The target is an SGNH/GDSL hydrolase family protein from Pseudomonadota.

Target sequence: MPMKRVVALLAILAATPAEAVDYRWVVGTGQGSVEASIRNNSGGNFIIFCGSGTDELRSGIILEGVADTAPKQKPLDVQVVVDGKSFPFSVTGGYGPTEARGARFTLQNLAEALLASRAADFTIEYPSLDKSERYSLLNVRDALKEKKGTIVTPCL

Starting minibinder sequence: MSEEREYMLLVRHEGRLAFLPRRMRYRELIRRLREVVRKYGNRPSINIFDGDELIYPSLEGVLRNPRLTRDMTLEELEEFLREYDRRR

A model of the two together, with the target as the first chain:
């Protein structure tokens, strides 16, 4: 009896790792900070973080992806573009501090633009590299709501 | 009167911050580094700033000694920082 058909090998599936990469904003908390982040499909990661409940209020952005292709020791001009409006940051080693008053205002205005946008996505532009990254706005309201201890409330 | 350097330690593990980035002086920087290595091993991405200047990983260090990598041991990193902190 040829059980070969039984061998029919459910061994099919050269299973691509069907990791459904969920390109939506997520929130994290820990050690007195709140962060909101979004990944894209090209290895990019954009993080907004904010410390709360301490004597020292800190905030900033973190970039991974295209930012990693630039010399880490030099400040990199980064433009976050939402609905055609640009929000500039200076990023060194993937870190863009926003503790200075002007940079904090820029972060606040960016967060407001992200919350107000009806678009599906936004971009991050790297003029000196002639490159850009595209990021989803999916779930951004849940990540940045002023209520319920989101990142926007303590710093923004 | 010379002020002590103020460092910032940025630690990312699995795409997230391990803790709030804060300014700290040399002794606390070393203590925090030891804690990071004890807790996470060599897995996190680590950046160290003196004020706003990135000092680790250092491009100049890599170019002068191509064996310096992001996998620098804790002892090597502590020695680098000790030498850095002594400079004026």
């Amino acid at each position: 009896m040829p059980m070969k058909r039984v061998v029919a090998l459910l061994a099919i599936l050269a299973a691509t790792p069907a990791e459904a990469v969920d390109y939506r904003w997520v929130v994290g908390t820990g050690q007195g900070s709140v962060e909101a982040s979004i990944r894209n499909n090209s290895g990019g990661n954009f993080i907004i973080f904010c410390g709360s409940g301490t004597d020292e209020l800190r905030s900033g952005i973190i970039l991974e992806g295209v930012a990693d292709t630039a010399p880490k020791q030099k400040p990199l001009d980064v433009q976050v573009v939402v609905d055609g409006k640009s929000f500039p940051f200076s990023v060194t080693g993937g870190y863009g501090p926003t503790e200075a008053r002007g940079a904090r205002f820029t972060l606040q205005n960016l967060a407001e633009a992200l919350l107000a946008s009806r678009a599906a996505d936004f971009t991050i532009e790297y003029p000196s590299l002639d490159k850009s990254e595209r990021y989803s706005l999916l779930n951004v309201r849940d990540a940045l709501k002023e209520k319920k201890g989101t990142i926007v409330t303590p710093c923004l | 009167m010379s002020e002590e350097r103020e460092y910032m330690l940025l630690v990312r593990h699995e795409g997230r911050l391990a803790f709030l980035p804060r300014r700290m002086r040399y002794r606390e920087l070393i203590r925090r580094l030891r804690e990071v290595v004890r807790k996470y091993g060599n897995r996190p991405s680590i950046n160290i700033f003196d004020g706003d200047e990135l000092i680790y990983p250092s491009l100049e260090g890599v170019l002068r000694n191509p064996r310096l990598t992001r996998d620098m041991t804790l002892e090597e990193l502590e020695e680098f920082l000790r030498e850095y902190d002594r400079r004026r």

All structures and changes in affinity described here come from a computational model's assessment of each variant, and none is measured.

## Round 1: Met8Thr

Replacing Met8 with threonine in the binder's first strand raises predicted affinity. The methionine lies against target Tyr95, which the shorter threonine only grazes. Elsewhere, binder Pro21 now meets Tyr95, and binder Leu20 gains a backbone hydrogen bond to target Gln31 and a contact with target Asp55. In exchange, binder Leu10 leaves target Ile62, and binder Arg23 loses its salt bridge to target Glu99. The benefit may therefore be indirect, arising from the way the loop around positions 20 and 21 settles. This variant becomes the template, the design on which further substitutions are made.

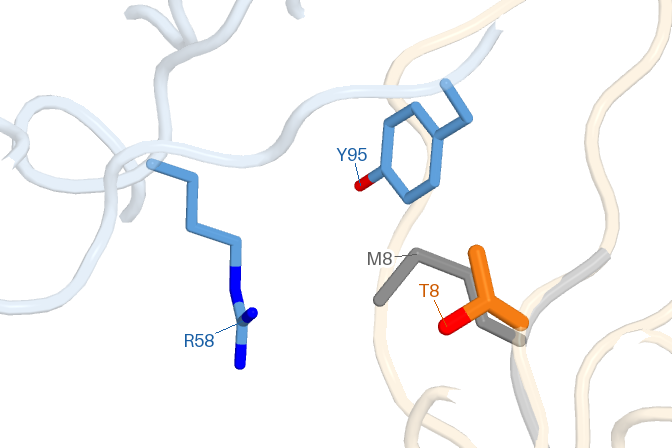
Met8Thr beside target Arg58 and Tyr95, with the old side chain in gray, the new one in orange and target residues in blue. The close-ups each come from a single predicted structure, whose polar contacts are dashed; only those that persist from model to model count as bonds in the text.

## Round 2: Pro66Lys

The loop substitution Pro66Lys leaves predicted affinity essentially unchanged. The proline only brushes target Asp68 and Lys72, and the lysine finds no lasting partner. A few contacts shift elsewhere, including the return of binder Leu10 to target Ile62, but position 66 itself appears peripheral. The template keeps its proline.

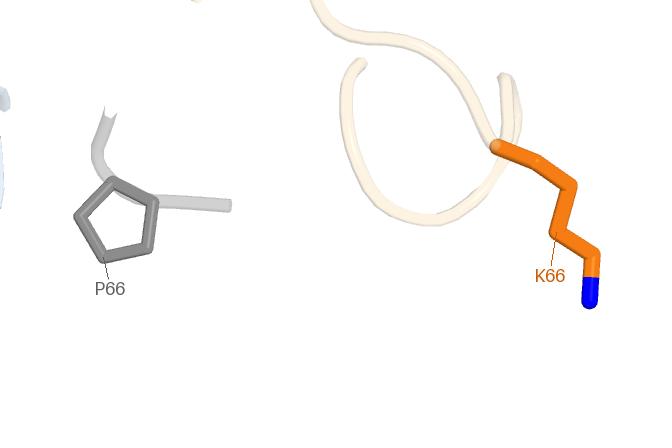
Pro66Lys, with the old binder superimposed on the new pose and no target residue near enough to draw.

## Round 3: Leu17Gln and Asp52Ser

With Leu17Gln and Asp52Ser, both in loops, predicted affinity falls sharply. The variant cannot be placed reliably on the target, so only the template's contacts offer an explanation. There, Leu17 rests on target Phe49 and Ile62 and makes a backbone hydrogen bond to target Glu35, whereas Asp52 hardly reaches target Thr92. A polar amide on that hydrophobic patch is the likelier cause, although the two substitutions are not tested separately. Neither is kept.

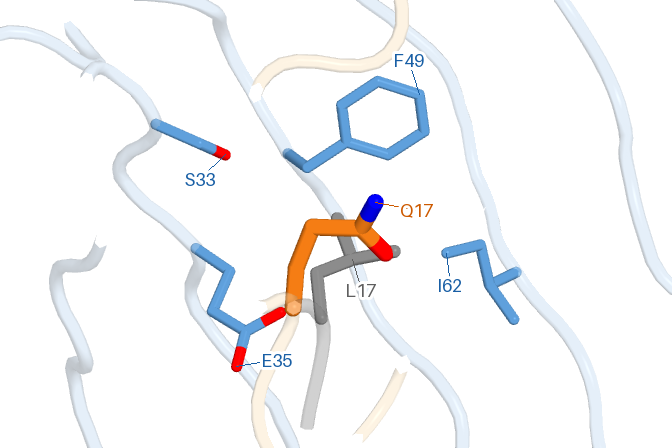
Leu17Gln among target Ser33, Glu35, Phe49 and Ile62.

## Round 4: Asn47Asp and Phe49Gly

Asn47Asp and Phe49Gly alter the second strand, and predicted affinity drops steeply, leaving no dependable model of the complex. In the template, binder Asn47 hydrogen bonds to the backbone of target Gly93, and binder Phe49 covers target Thr92 and Tyr95. Aspartate lacks the amide's hydrogen bond donor, while glycine removes the aromatic ring and tends to destabilize strands. Either change could account for the loss, and both are discarded.

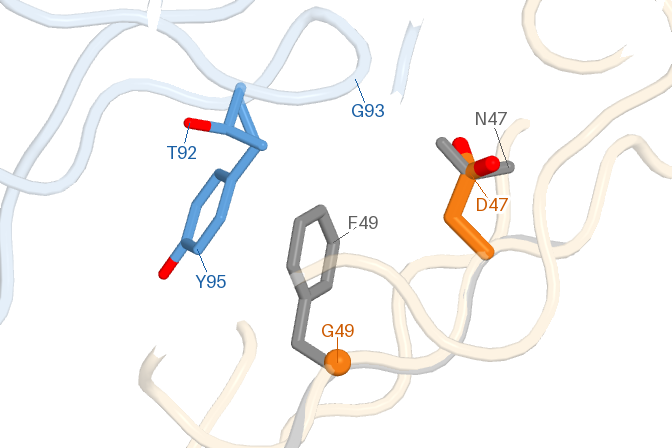
Asn47Asp and Phe49Gly, superimposed on the template's pose, near target Thr92, Gly93 and Tyr95.

## Round 5: Pro57Asp and Leu59Glu

When Pro57Asp in the third strand is combined with Leu59Glu in the following loop, predicted affinity rises. Pro57 has no stable contact in the template, but the aspartate lies against target Lys72 and forms a salt bridge with it. Binder Glu60 also comes to touch this lysine. Glu59 gives up the leucine's contact with target Gln73, and binder Asn47 loses its hydrogen bond to target Gly93. Acidic groups around the positive lysine plausibly outweigh these losses, though the gain belongs to the pair. Both substitutions enter the template.

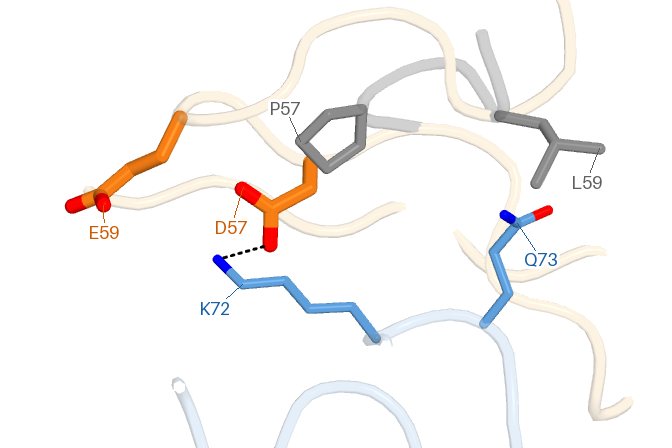
Pro57Asp and Leu59Glu with target Lys72 and Gln73.

## Round 6: Glu14Lys and Asp57Ile

Glu14Lys together with Asp57Ile lowers predicted affinity. Loop residue Glu14 lightly touches target Arg39, whereas the lysine, which shares the arginine's charge, holds no contact. Ile57 still leans on target Lys72 but cannot form a salt bridge. Binder Glu59 takes over that pairing, while binder Glu60 withdraws from the lysine. Each substitution removes an acid near a basic target residue, so poorer charge matching at either site may be responsible. The template stays as it is.

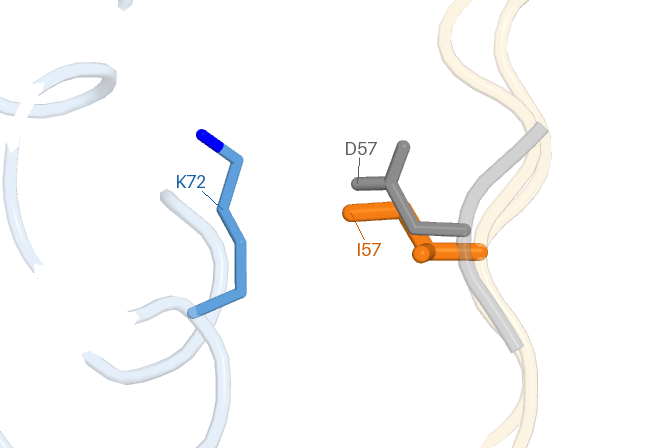
Asp57Ile next to target Lys72.

## Round 7: Arg16Trp and Pro21Leu

The loop substitutions Arg16Trp and Pro21Leu bring a large fall in predicted affinity. Arg16 touches target Glu35 and hydrogen bonds to the backbone of target Thr29. Tryptophan loses that bond and spreads over target Val26, Val27, Gly28 and Glu35. Pro21 sits against target Phe49 and Tyr95, but leucine leaves both rings and merely skims target Asp55. The backbone hydrogen bonds from binder Ala18 and Leu20 to target Gln31 also disappear. The tryptophan's added surface apparently cannot compensate for a poorly seated loop, and the pair is dropped.

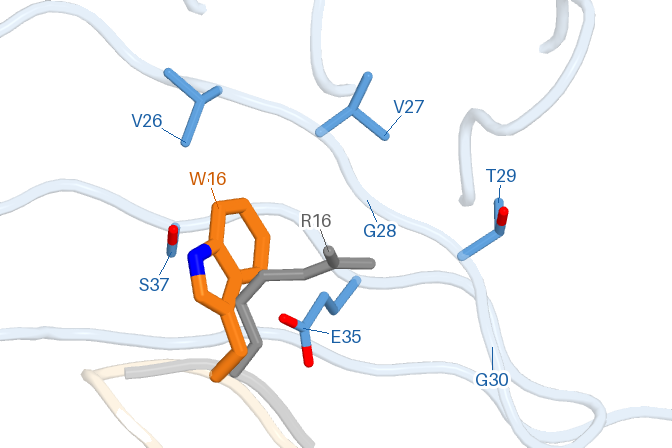
Arg16Trp with target Val26 to Gly30, Glu35 and Ser37.

## Round 8: Leu20Pro and Ser45Thr

Leu20Pro in the same loop, paired with Ser45Thr in the second strand, increases predicted affinity. Leu20 contacts target Ser33, Phe49, Gly51, Asp55 and Arg58, and its backbone bonds to target Gln31. Proline retains only the contact with Ser33. However, target Arg58 gains a backbone hydrogen bond with binder Pro21 and another hydrogen bond with binder Thr8, and binder Leu17 settles against target Glu35.

Proline restricts the backbone and may favor a loop shape that engages Arg58. Position 45 makes no lasting contact with either side chain, but threonine suits strands and could help indirectly. The two substitutions are carried forward together.

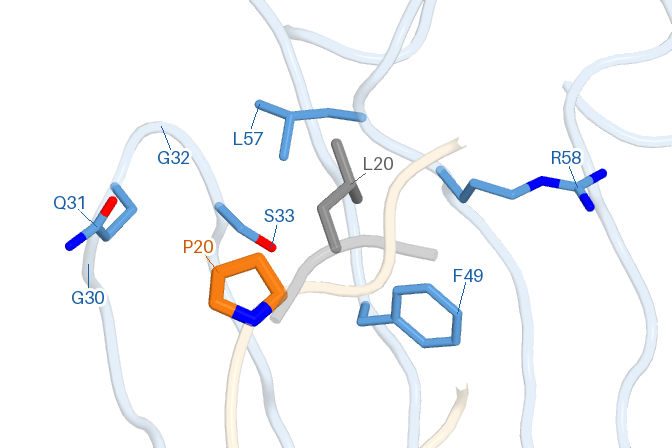
Leu20Pro with nearby target residues, including Gln31, Ser33, Phe49 and Arg58.

## Round 9: Arg16Trp and Phe49Ala

Combining Arg16Trp with Phe49Ala sends predicted affinity far below that of the template, and no reliable binding arrangement emerges. The substitutions remove the charge that pairs binder Arg16 with target Glu35, along with the binder ring that rests on target Tyr95. The result agrees with rounds 4 and 7, but neither position is changed alone, so their shares of the loss remain unknown. Both original residues stay.

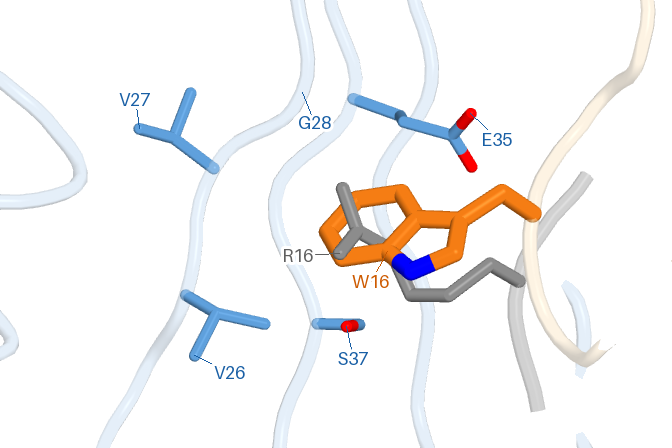
Arg16Trp beside target Val26, Val27, Gly28, Glu35 and Ser37.

## Round 10: His13Tyr and Arg23Pro

After the loop substitutions His13Tyr and Arg23Pro, predicted affinity falls. Neither histidine nor tyrosine at position 13 engages the target steadily. Arg23, by contrast, hydrogen bonds to the backbones of target Asp55 and Glu56 and forms a salt bridge with target Glu99, despite lying against the like charge of target Arg58. Proline touches Glu56 and Arg58 but has neither a charge nor a backbone NH, and the polar links vanish. Their loss probably outweighs a new salt bridge between binder Glu6 and target Arg58. The variant is set aside.

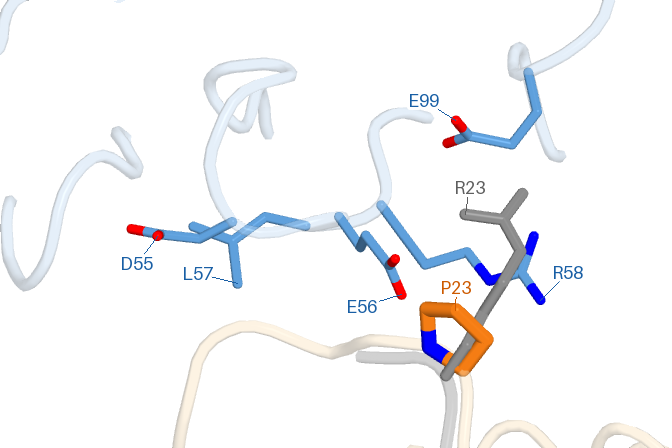
Arg23Pro with target Asp55, Glu56, Leu57, Arg58 and Glu99.

## Round 11: Arg12Glu and Leu17Phe

Arg12Glu with Leu17Phe greatly reduces predicted affinity, and the binder's placement becomes uncertain. In the template's first strand, Arg12 lies across target Ile62 and Glu64 and forms a salt bridge with the latter, so glutamate would set two acids side by side. Phenylalanine keeps position 17 hydrophobic but may be too bulky for the space by target Phe49 and Ile62. Repulsion, crowding or both could be at work, and neither substitution is retained.

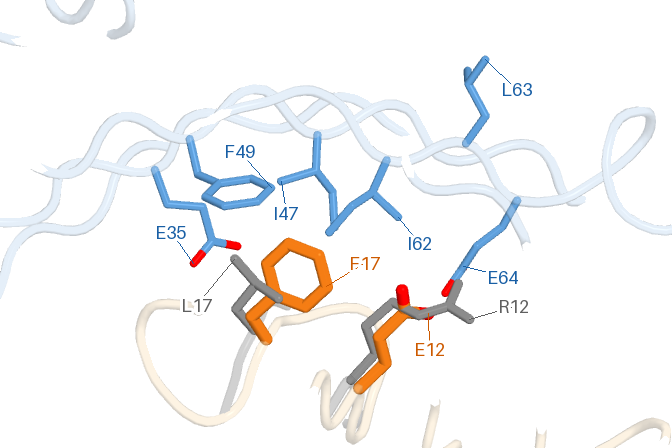
Arg12Glu and Leu17Phe, superimposed on the template's pose, with target residues including Glu35, Phe49, Ile62 and Glu64.

## Round 12: Leu17Tyr

Leu17Tyr alone causes a steep fall in predicted affinity. Tyrosine keeps the contact with target Ile62 and reaches target Ile47, but it loses the leucine's packing against target Phe49 and Glu35 and the backbone bond to Glu35. Neighbors suffer too: binder Glu14 loses its backbone bond to target Arg39, binder Arg16 its salt bridge to Glu35, and binder Arg12 its contact with Ile62. The larger ring seems to displace the whole segment, suggesting a site that is selective for size and shape. Leucine remains in the template.

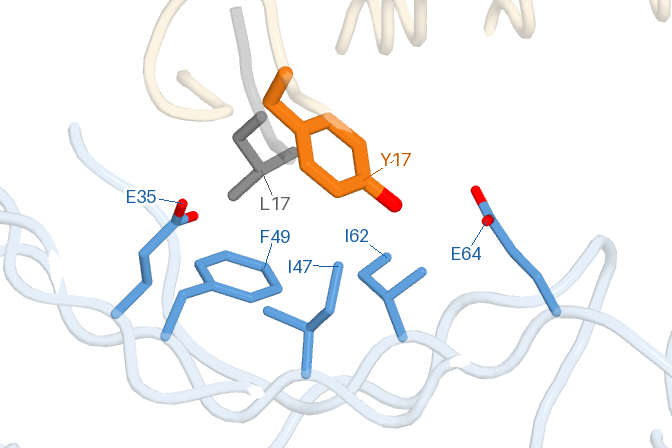
Leu17Tyr among target Glu35, Ile47, Phe49, Ile62 and Glu64.

## Round 13: Glu60Leu

With Glu60Leu in the fourth strand, predicted affinity holds steady. Both side chains lie against target Lys72, and no other contact changes. The charge at position 60 appears dispensable, perhaps because binder Asp57 already supplies the salt bridge. The substitution is not adopted.

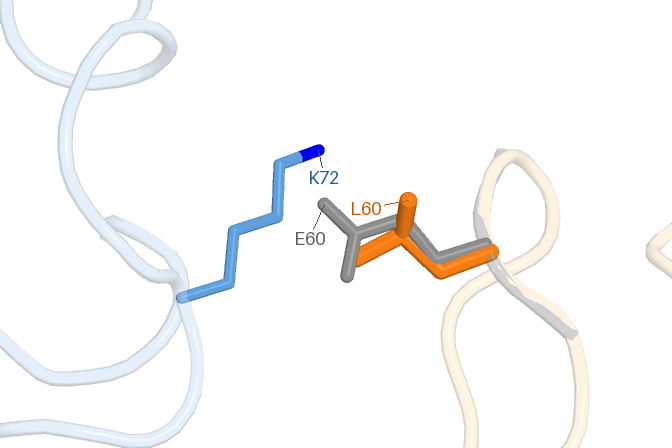
Glu60Leu beside target Lys72.

## Round 14: Thr8Ile

Thr8Ile makes no appreciable difference to predicted affinity. Isoleucine preserves the threonine's packing against target Arg58 but not its hydrogen bond. Binder Asp52 also loses a salt bridge to that arginine, while binder Phe49 gains contact with target Thr92. Since threonine and isoleucine both branch at the beta carbon, a compact shape suited to a strand may matter more here than the hydroxyl. The template retains threonine.

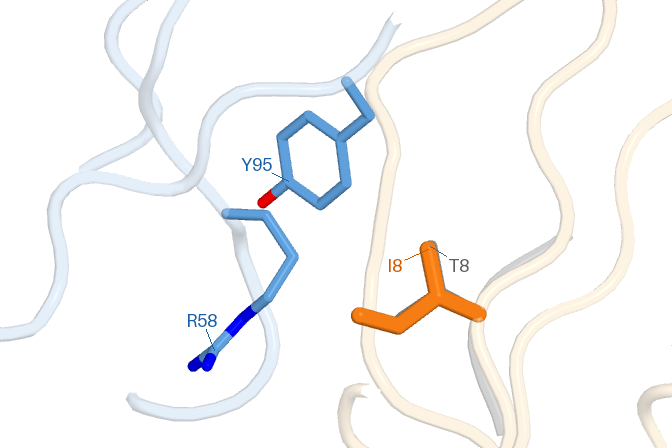
Thr8Ile with target Arg58 and Tyr95.

## Round 15: Leu54Glu

On introducing Leu54Glu into the third strand, predicted affinity falls markedly. Leucine presses against target Lys72, whereas glutamate makes only glancing contact with target Lys72, Thr92 and Gly93. Binder Asp57 also stops packing against the lysine, although binder Leu63 now reaches it. An acid might seem a natural partner for lysine, yet Glu54 forms no salt bridge. This position probably serves to cover the lysine's hydrocarbon stem, and the leucine is kept.

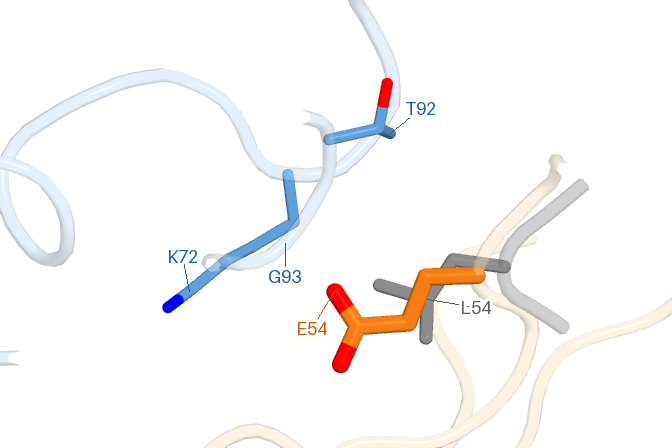
Leu54Glu near target Lys72, Thr92 and Gly93.

## Round 16: Leu17Phe and Pro21Met

Leu17Phe and Pro21Met produce a severe drop in predicted affinity, with no trustworthy structure for the complex. In the template, both residues touch target Phe49, and Pro21 also shares a backbone hydrogen bond with target Arg58. Two larger side chains may crowd this surface, and removing the proline may loosen the loop, but the effects cannot be separated. The template is unchanged.

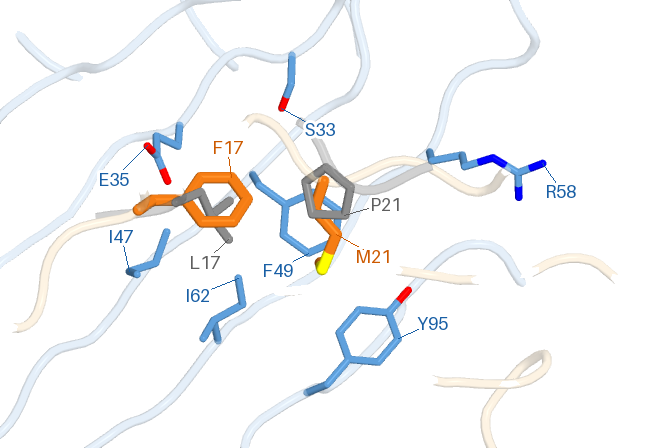
Leu17Phe and Pro21Met with target residues including Phe49, Arg58, Ile62 and Tyr95.

## The resulting design and the target's preferences

The best design is the variant from round 8, which carries Met8Thr, Leu20Pro, Ser45Thr, Pro57Asp and Leu59Glu. Its predicted affinity is far higher than that of the starting design, and its interface is modelled with confidence.

Final sequence: MSEEREYTLLVRHEGRLAFPPRRMRYRELIRRLREVVRKYGNRPTINIFDGDELIYDSEEGVLRNPRLTRDMTLEELEEFLREYDRRR

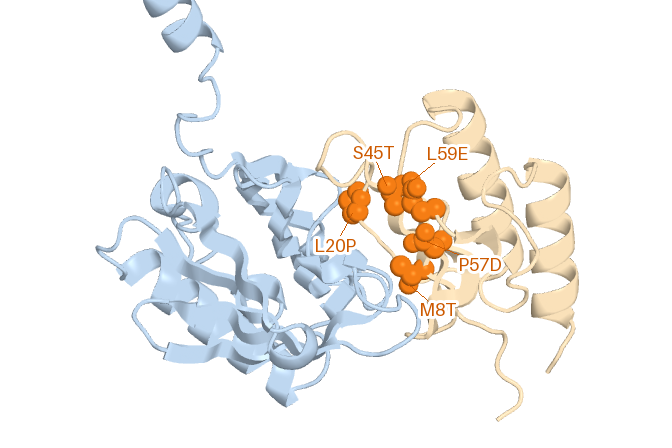
The final complex, with the target in pale blue, the binder in pale orange and side chains that differ from the start as orange spheres.

The predictions favor a binder that fits closely over the hydrophobic surface formed by target Phe49, Ile62 and Tyr95. Leucine at binder position 17 is the clearest preference, accompanied by binder Leu10, Pro21 and Phe49. Around this core, binder Arg12, Arg16, Arg22 and Arg23 pair with target Glu64, Glu35, Glu56 and Glu99, respectively. Target Arg58 is met by a compact, branched residue at position 8 and by the backbone of a loop with prolines at 20 and 21. Target Lys72 is best served by leucine at 54 and an acid at 57, while position 60 accepts glutamate or leucine.

The predictions argue most directly against tyrosine at 17 and glutamate at 54, each of which is very costly alone. With less certainty, the paired substitutions also disfavor glutamine or phenylalanine at 17, larger residues in place of Pro21, removal of the binder's ring at 49, and loss of the charges at 12, 16, 23 and 57.